User: How can a nanobody cover a surface that mixes greasy methionine and leucine side chains with positively charged arginines and lysines? The site is on a copper-binding protein from Pelistega europaea.

Target: MKTALLVATASLSAVVYAQQQTTIKGEVRRIDLDKGKIAIKQDAVSDFKLPAMTLMYEVNKGLLNGVKAGDKVKFTATQQNNRYIINEIKVDN

Starting nanobody: QVQLVESGGGLVQPGRSLRLSCAASGYTFSELLFAWYRQAPGKQRELVASITSDGITDYADSVKGRFTISRDNGKNTVYLQMNSLKPEDTAVYYCNVVNLNYWGQGTQVTVSS

A model of the two together, with the target as the first chain:
Amino acid sequence: MKTALLVATASLSAVVYAQQQTTIKGEVRRIDLDKGKIAIKQDAVSDFKLPAMTLMYEVNKGLLNGVKAGDKVKFTATQQNNRYIINEIKVDN
Amino acid sequence: QVQLVESGGGLVQPGRSLRLSCAASGYTFSELLFAWYRQAPGKQRELVASITSDGITDYADSVKGRFTISRDNGKNTVYLQMNSLKPEDTAVYYCNVVNLNYWGQGTQVTVSS
């Protein structure tokens, strides 16, 4: 008796992204609470292969309580292709 | 994909100005972060200027007050206005889409008497 289990998988183009999380220091340049974005002038980030520069980060606005432009911050972020996403952020006194 | 074409380089005397252009195609220009880099012979490529999608600019200390980066989202073009050029500015200038790490082929700037 021959039993063939057919598992039909329909897969459209799925791009698997390696998610990088790294700890970064920088200074807040601008906050856009309505869009959940923050501009930070950051130290060089070797994990993103970036020199020191200002990046735009996506961030949950609940993480931004007490954070304002001009603050020195320490944060963790992930890069997903063309998106940079903050996971945690604290003012770095 | 994204294609970047730099133009506007040339040979100029010290103290003169040049305006570089970087025409971008094939992507949503308004969401991208752009940078100008330069590389002199025998030296490492260095960041010159950058501009975020919302217009925040940064400059290397060596060019502050002399160079201005700008963008025109309607023309899908990034500019580098280079004033008060010095021989030390001699390099190949590259346009870069930072988010996607795409690079143009470069345009030569030579500042010499």

Model: It has to bury the nonpolar patch while giving nearby charges suitable partners. Initially, the binder's CDR2 loop faces target R29, R30, K41, T54 and M56, CDR1 touches target L55, CDR3 reaches target M53 and N82, and the framework meets target P51 and M53. Numbering is sequential along each chain, with no antibody scheme. All structures and outcomes here come from a prediction model, and real binding may differ.

User: What does E31V+D58T do to the binder? E31 in CDR1 grazes target K37, while D58 in CDR2 forms salt bridges with target R29 and K41 and hydrogen bonds with T54.

Model: This mutant is predicted to bind much worse than the start. V31 touches target N82, and T58 meets target M53 and the T54 backbone, but the salt bridges vanish and the binder shifts. Losing that charge pairing is a likely cause.

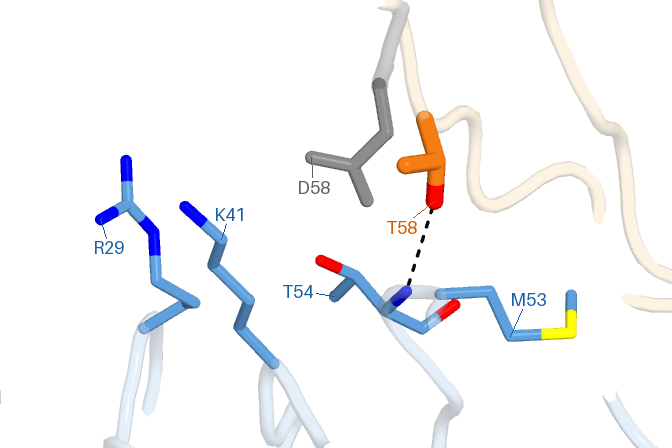
D58T near target R29, K41, M53 and T54, with the old side chain gray, the new one orange and the target's residues blue. In every panel, a dashed line is a polar contact in that particular model; the text follows the consensus of the predictions, so the two can differ.

User: And L33F? This CDR1 leucine rests against target L55.

Model: Computed binding goes up, making this the best design so far. F33 keeps target L55 and adds M56 and Y84. The broader aromatic ring probably covers more of this nonpolar patch.

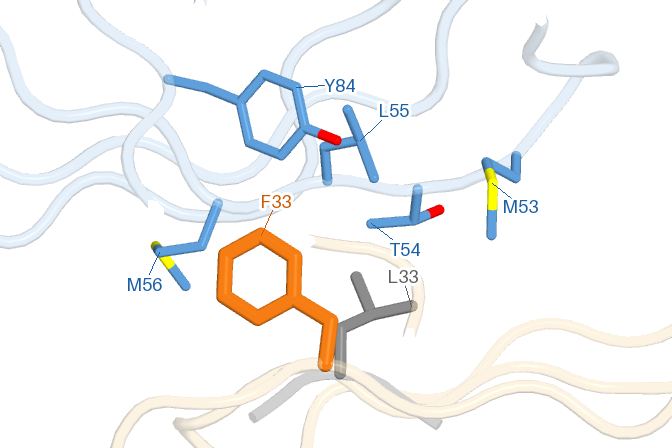
L33F beside target L55, M56 and Y84.

User: With F33 carried forward, what about A35V+T52I? A35 in CDR1 has no lasting target contact, and T52 in CDR2 lies against target T54, L55 and M56.

Model: The calculation strongly disfavors it relative to the L33F design. I52 keeps the same neighbors and V35 brushes target M53, while binder L100 loses target N82. The contacts don't explain so large a drop.

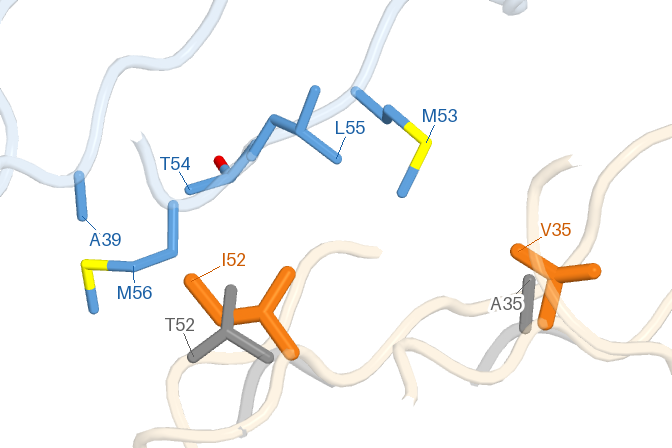
T52I and A35V near target M53, T54, L55 and M56.

User: How about I56P+D58Y in CDR2? I56 leans on target R30, and D58 now pairs with target K41 and hydrogen-bonds to T54.

Model: Computed binding goes down sharply. The binder shifts, with P56 against target T54 and M56, and Y58 against target K41, A52 and M53. Tyrosine cannot replace the salt bridge, and proline may distort the backbone.

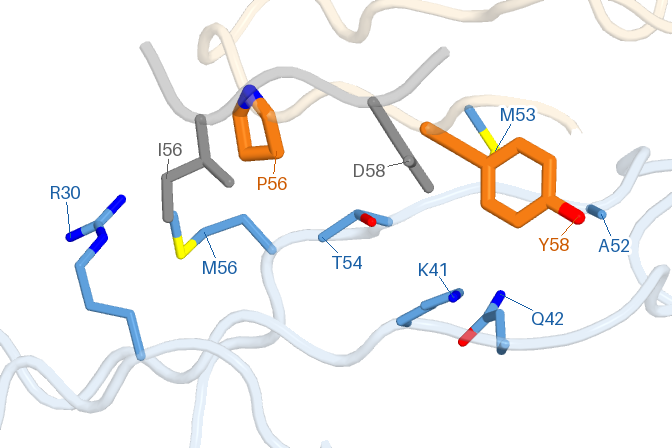
D58Y and I56P near target R30, K41, M53 and T54.

User: What happens with S50E+T52I? S50 in CDR2 skims target M53, and T52 touches target T54, L55 and M56.

Model: It is predicted to bind far worse, and the model finds no reliable placement. A charge beside methionine could be costly, but T52I has already appeared in another disfavored mutant.

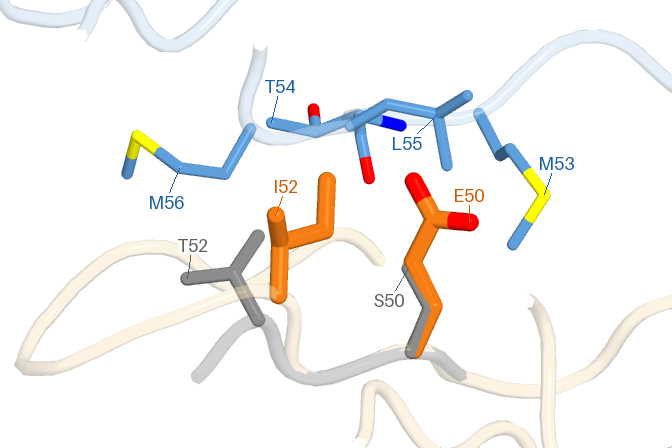
T52I and S50E laid onto the earlier design's pose, near target M53, T54, L55 and M56.

User: What about reversing a charge with E31R? In the best design so far, E31 only grazes target N82.

Model: Computed binding stays about the same, so E31 remains. R31 finds no stable partner, suggesting that this position is peripheral. That points toward D58T as the larger problem in the first mutant.

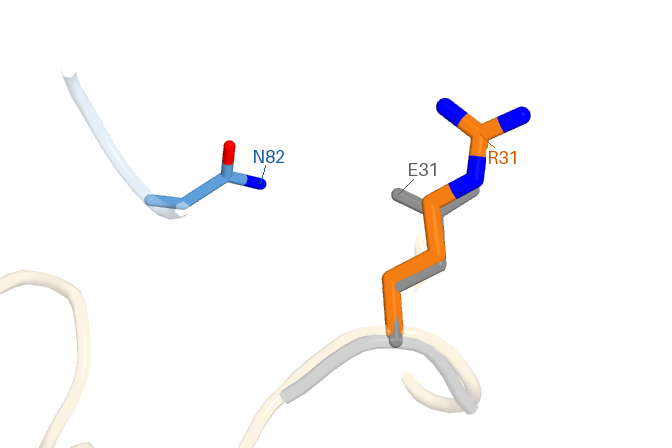
E31R near target N82.

User: And A35V+I56V? A35 has no steady partner, while I56 contacts target R30.

Model: This pair is heavily disfavored by the calculation, with no dependable bound arrangement. Both mutants containing V35 fare poorly, so it might crowd the binder's own structure, but it never appears alone.

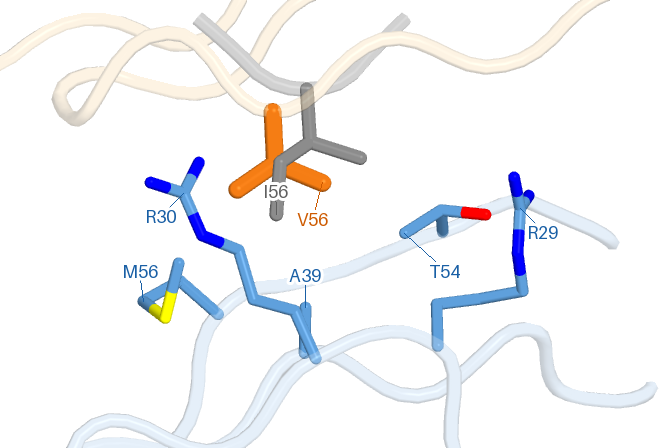
I56V near target R29, R30 and A39.

User: How does S53I+D58N fare? S53 in CDR2 brushes target M56, and D58 engages target K41 and T54.

Model: Computed binding falls steeply, and the binder's position is uncertain. Asparagine has aspartate's shape without its charge, which hints that the charge matters, though I53 may contribute to the loss.

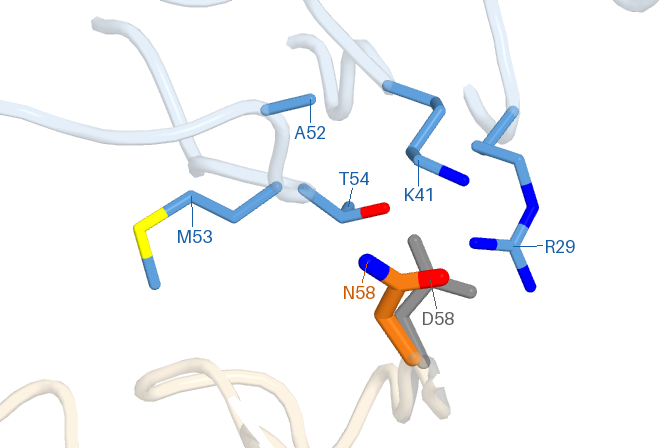
D58N laid onto the earlier design's pose, near target R29, K41 and T54.

User: What of D58L+N99F? D58 pairs with target K41, and N99 in CDR3 touches target N82 and hydrogen-bonds to its backbone.

Model: The mutant is predicted to bind much worse, with no trustworthy docked structure. Neither new side chain can hydrogen-bond, so both mutations plausibly remove polar anchors.

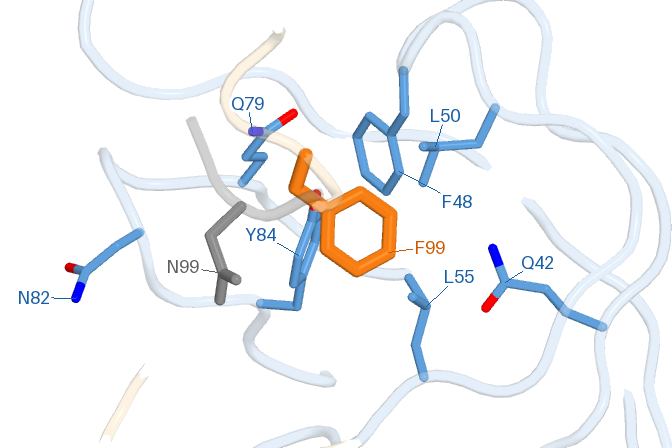
N99F laid onto the earlier design's pose, near target Q79, N82 and Y84.

User: And S50Y+L100V? S50 lightly touches target M53, and L100 in CDR3 rests on target N82.

Model: Computed binding goes down a long way. Y50 lies against target M53 and hydrogen-bonds to the T54 backbone, but V100 has no steady contact. Binder T52 loses target M56 and binder I56 loses target R30, so the bulky ring may displace CDR2.

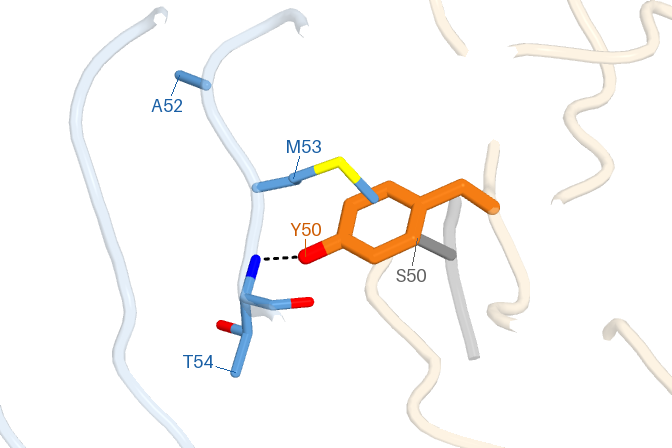
S50Y near target A52, M53 and T54.

User: What does D58L do alone, given the aspartate's bonds to target K41 and T54?

Model: It is strongly disfavored by the calculation, and no convincing complex emerges. This mutation is therefore enough for a large predicted loss, probably because leucine can neither balance the lysine's charge nor accept a hydrogen bond.

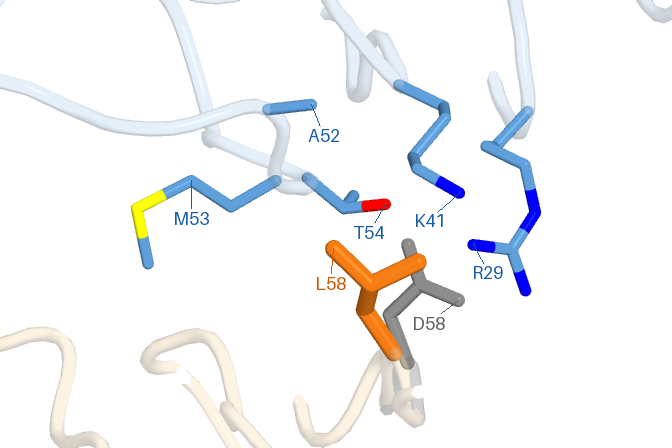
D58L laid onto the earlier design's pose, near target R29, K41 and T54.

User: How about F33N+N99Q? F33 covers target L55, M56 and Y84, and N99 bonds to the backbone of target N82.

Model: This one is predicted to bind far worse. Q99 touches target N82 and Y84 and makes a backbone hydrogen bond with target Q79, but N33 retains only target L55. A small polar residue probably leaves the greasy patch poorly covered.

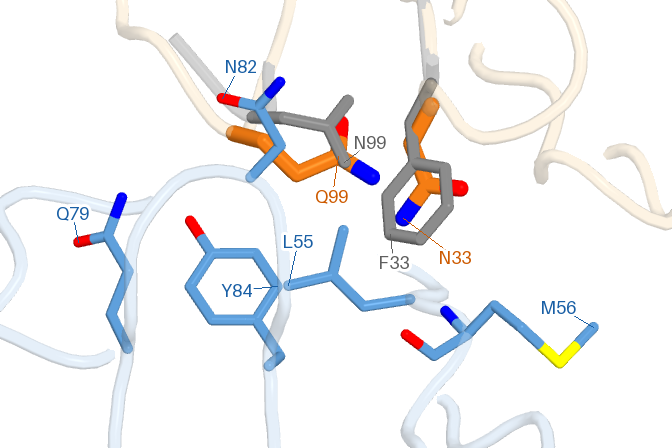
N99Q and F33N near target L55, M56, Q79, N82 and Y84.

User: And F33Y+S53T? F33 sits on that same patch, and S53 grazes target M56.

Model: Computed binding drops greatly. Y33 keeps target L55 and M56 and hydrogen-bonds to the M56 backbone, but loses target Y84, while T53 still just grazes target M56. The hydroxyl may misalign the ring, although its effect is not isolated.

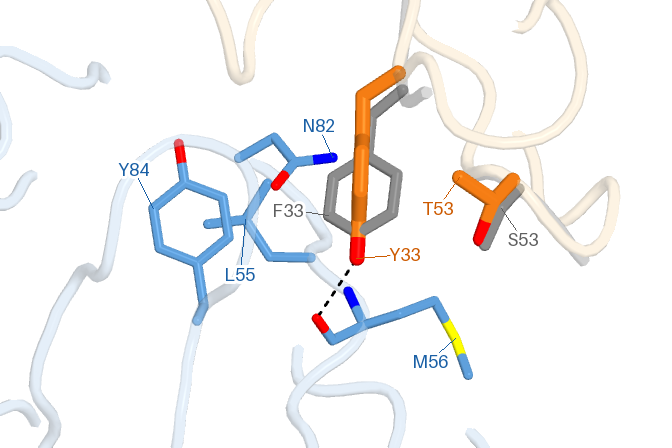
F33Y and S53T near target L55, M56 and Y84.

User: What about I56P+N99Y? I56 contacts target R30, and N99 contacts target N82.

Model: The calculation disfavors it by a wide margin and cannot place the binder reliably. Proline may strain CDR2, or an aromatic ring may fit poorly at 99.

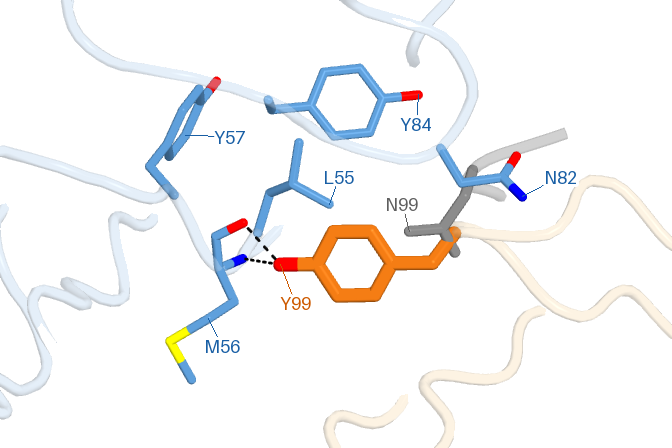
N99Y near target L55, N82 and Y84.

User: And S53D+N99Q? S53 makes glancing contact with target M56, and N99 hydrogen-bonds to the target N82 backbone.

Model: It is predicted to bind better and becomes the best design so far. D53 forms a salt bridge with target K37. Q99 keeps the N82 backbone bond, touches target Y84 and adds a backbone hydrogen bond with target Q79. Both charge pairing and longer reach could help. The result also suggests that F33N drove the earlier F33N+N99Q loss.

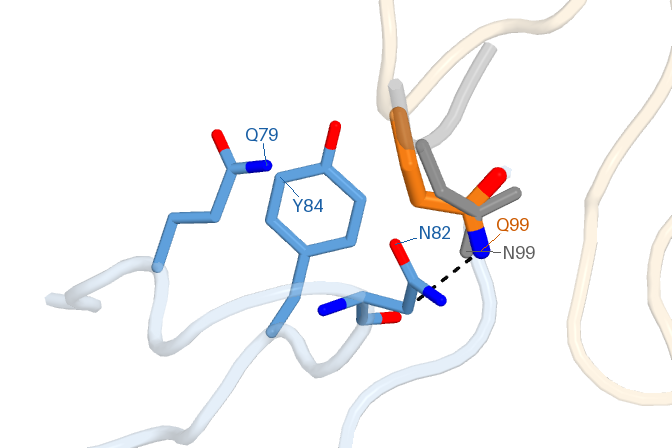
N99Q beside target Q79, N82 and Y84.

User: Keeping F33, D53 and Q99, what does T52V+I56L do? T52 now touches target L55 and M56, and I56 touches target R30 and A39.

Model: The calculation favors it, giving a new best design so far. V52 keeps the same partners, and L56 lies along target R29 and R30. Binder D54 loses a salt bridge to target K37 but also leaves the like-charged target D32. Valine may suit the nonpolar patch by shedding a hydroxyl without isoleucine's extra bulk, though the credit cannot be divided.

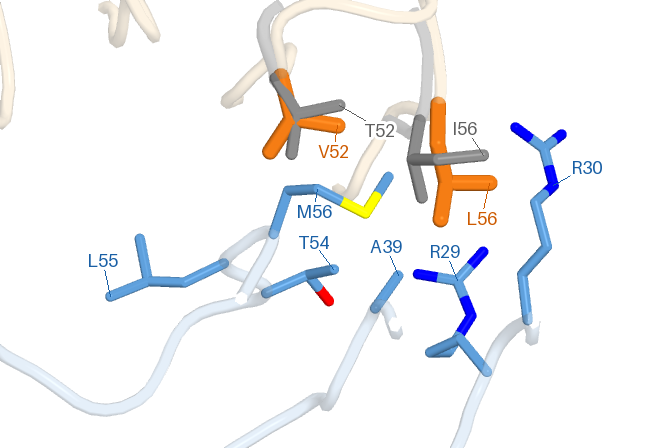
I56L and T52V near target R29, R30, L55 and M56.

User: From that design, what about D54L+D58S? D54 in CDR2 pairs with target R30 and touches M56, while D58 holds target K41 and T54.

Model: Computed binding goes down heavily. L54 has no lasting contact, and S58 only skims target T54. Binder D53 switches from target K37 to R30, and binder L56 leaves both arginines. Removing these acids probably unmoors the loop from the basic patch.

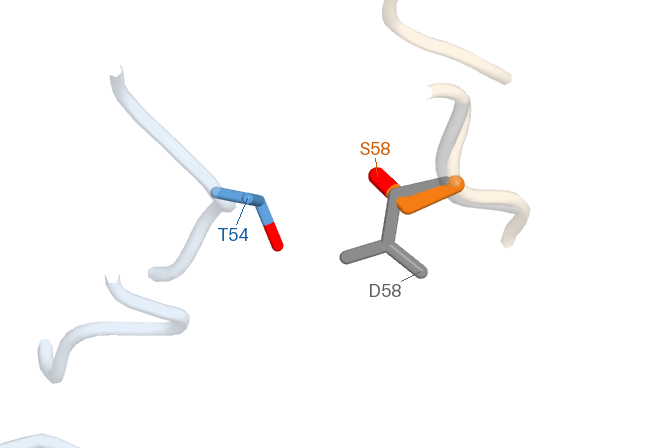
D58S near target T54, with the old binder laid onto the new pose.

User: How does Q99N+L100E fare? Q99 engages target Q79, N82 and Y84, while L100 now just brushes target N82.

Model: It is predicted to bind much worse. N99 touches target L50 and hydrogen-bonds to target Q79 and Y84, but loses N82, which E100 only grazes. Binder Y37 also loses target P51. Since earlier designs tolerate N99, the added charge may share the blame.

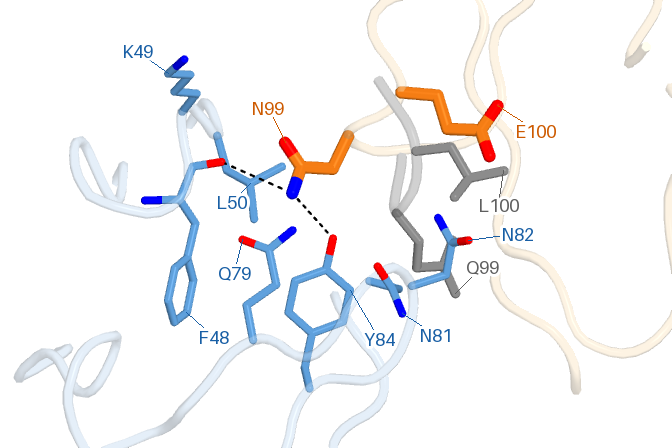
Q99N and L100E near target L50, Q79, N82 and Y84.

User: And S50H+D53S? S50 lightly contacts target M53 and T54, and D53 pairs with target K37.

Model: This mutant is disfavored by the calculation, though less severely. H50 rests on target M53 and T54 and hydrogen-bonds to the T54 backbone, and binder D58 gains a salt bridge to target R29. S53 only brushes target M56, so the lost K37 pairing may outweigh those gains.

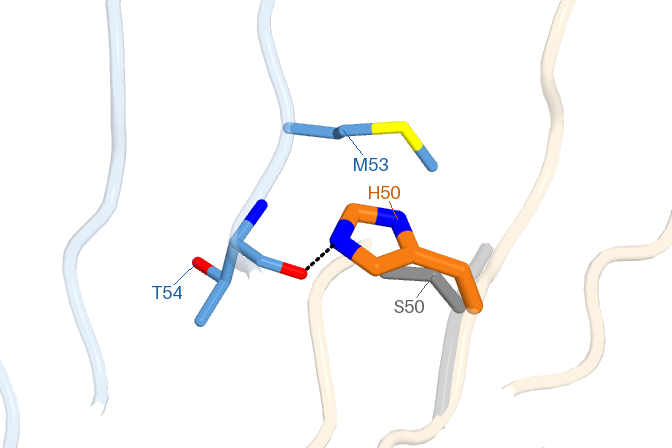
S50H beside target M53 and T54.

User: Which design is best overall?

Model: The one carrying L33F+T52V+S53D+I56L+N99Q. It is predicted to bind far better than the start, with a confidently modelled interface.

Final nanobody: QVQLVESGGGLVQPGRSLRLSCAASGYTFSELFFAWYRQAPGKQRELVASIVDDGLTDYADSVKGRFTISRDNGKNTVYLQMNSLKPEDTAVYYCNVVQLNYWGQGTQVTVSS

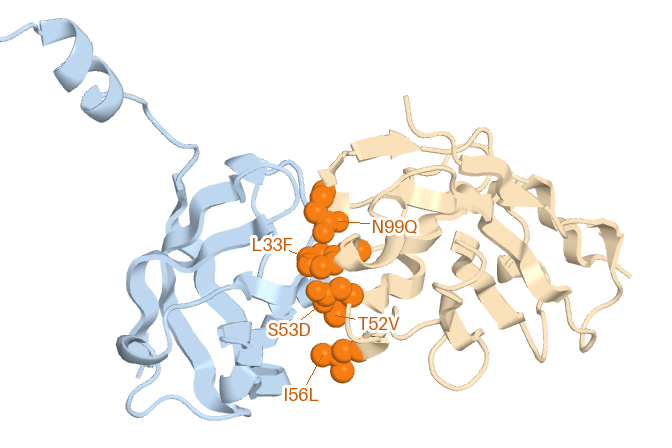
The final complex, with the target pale blue, the binder pale orange and side chains that differ from the start as orange spheres.

User: So what does this target want from a binder?

Model: The predictions favor a nonpolar center bordered by acids. Binder F33 covers target L55, M56 and Y84, with compact V52 alongside, while binder L47 and V98 meet target M53. Binder D53, D54 and D58 pair with target K37, R30 and K41 respectively, and binder L56 lies along the arginines. In CDR3, Q99 supplies hydrogen bonds to target Q79 and N82.

The clearest single-mutation evidence supports phenylalanine at binder position 33 and aspartate at 58, where every replacement appears in a strongly disfavored mutant. Position 31 looks comparatively tolerant. With less certainty, because these mutations come in pairs, the predictions argue against polar groups at 33, larger residues at 35 and 50, isoleucine at 52, proline at 56, aromatics at 99 and replacing the leucine at 100.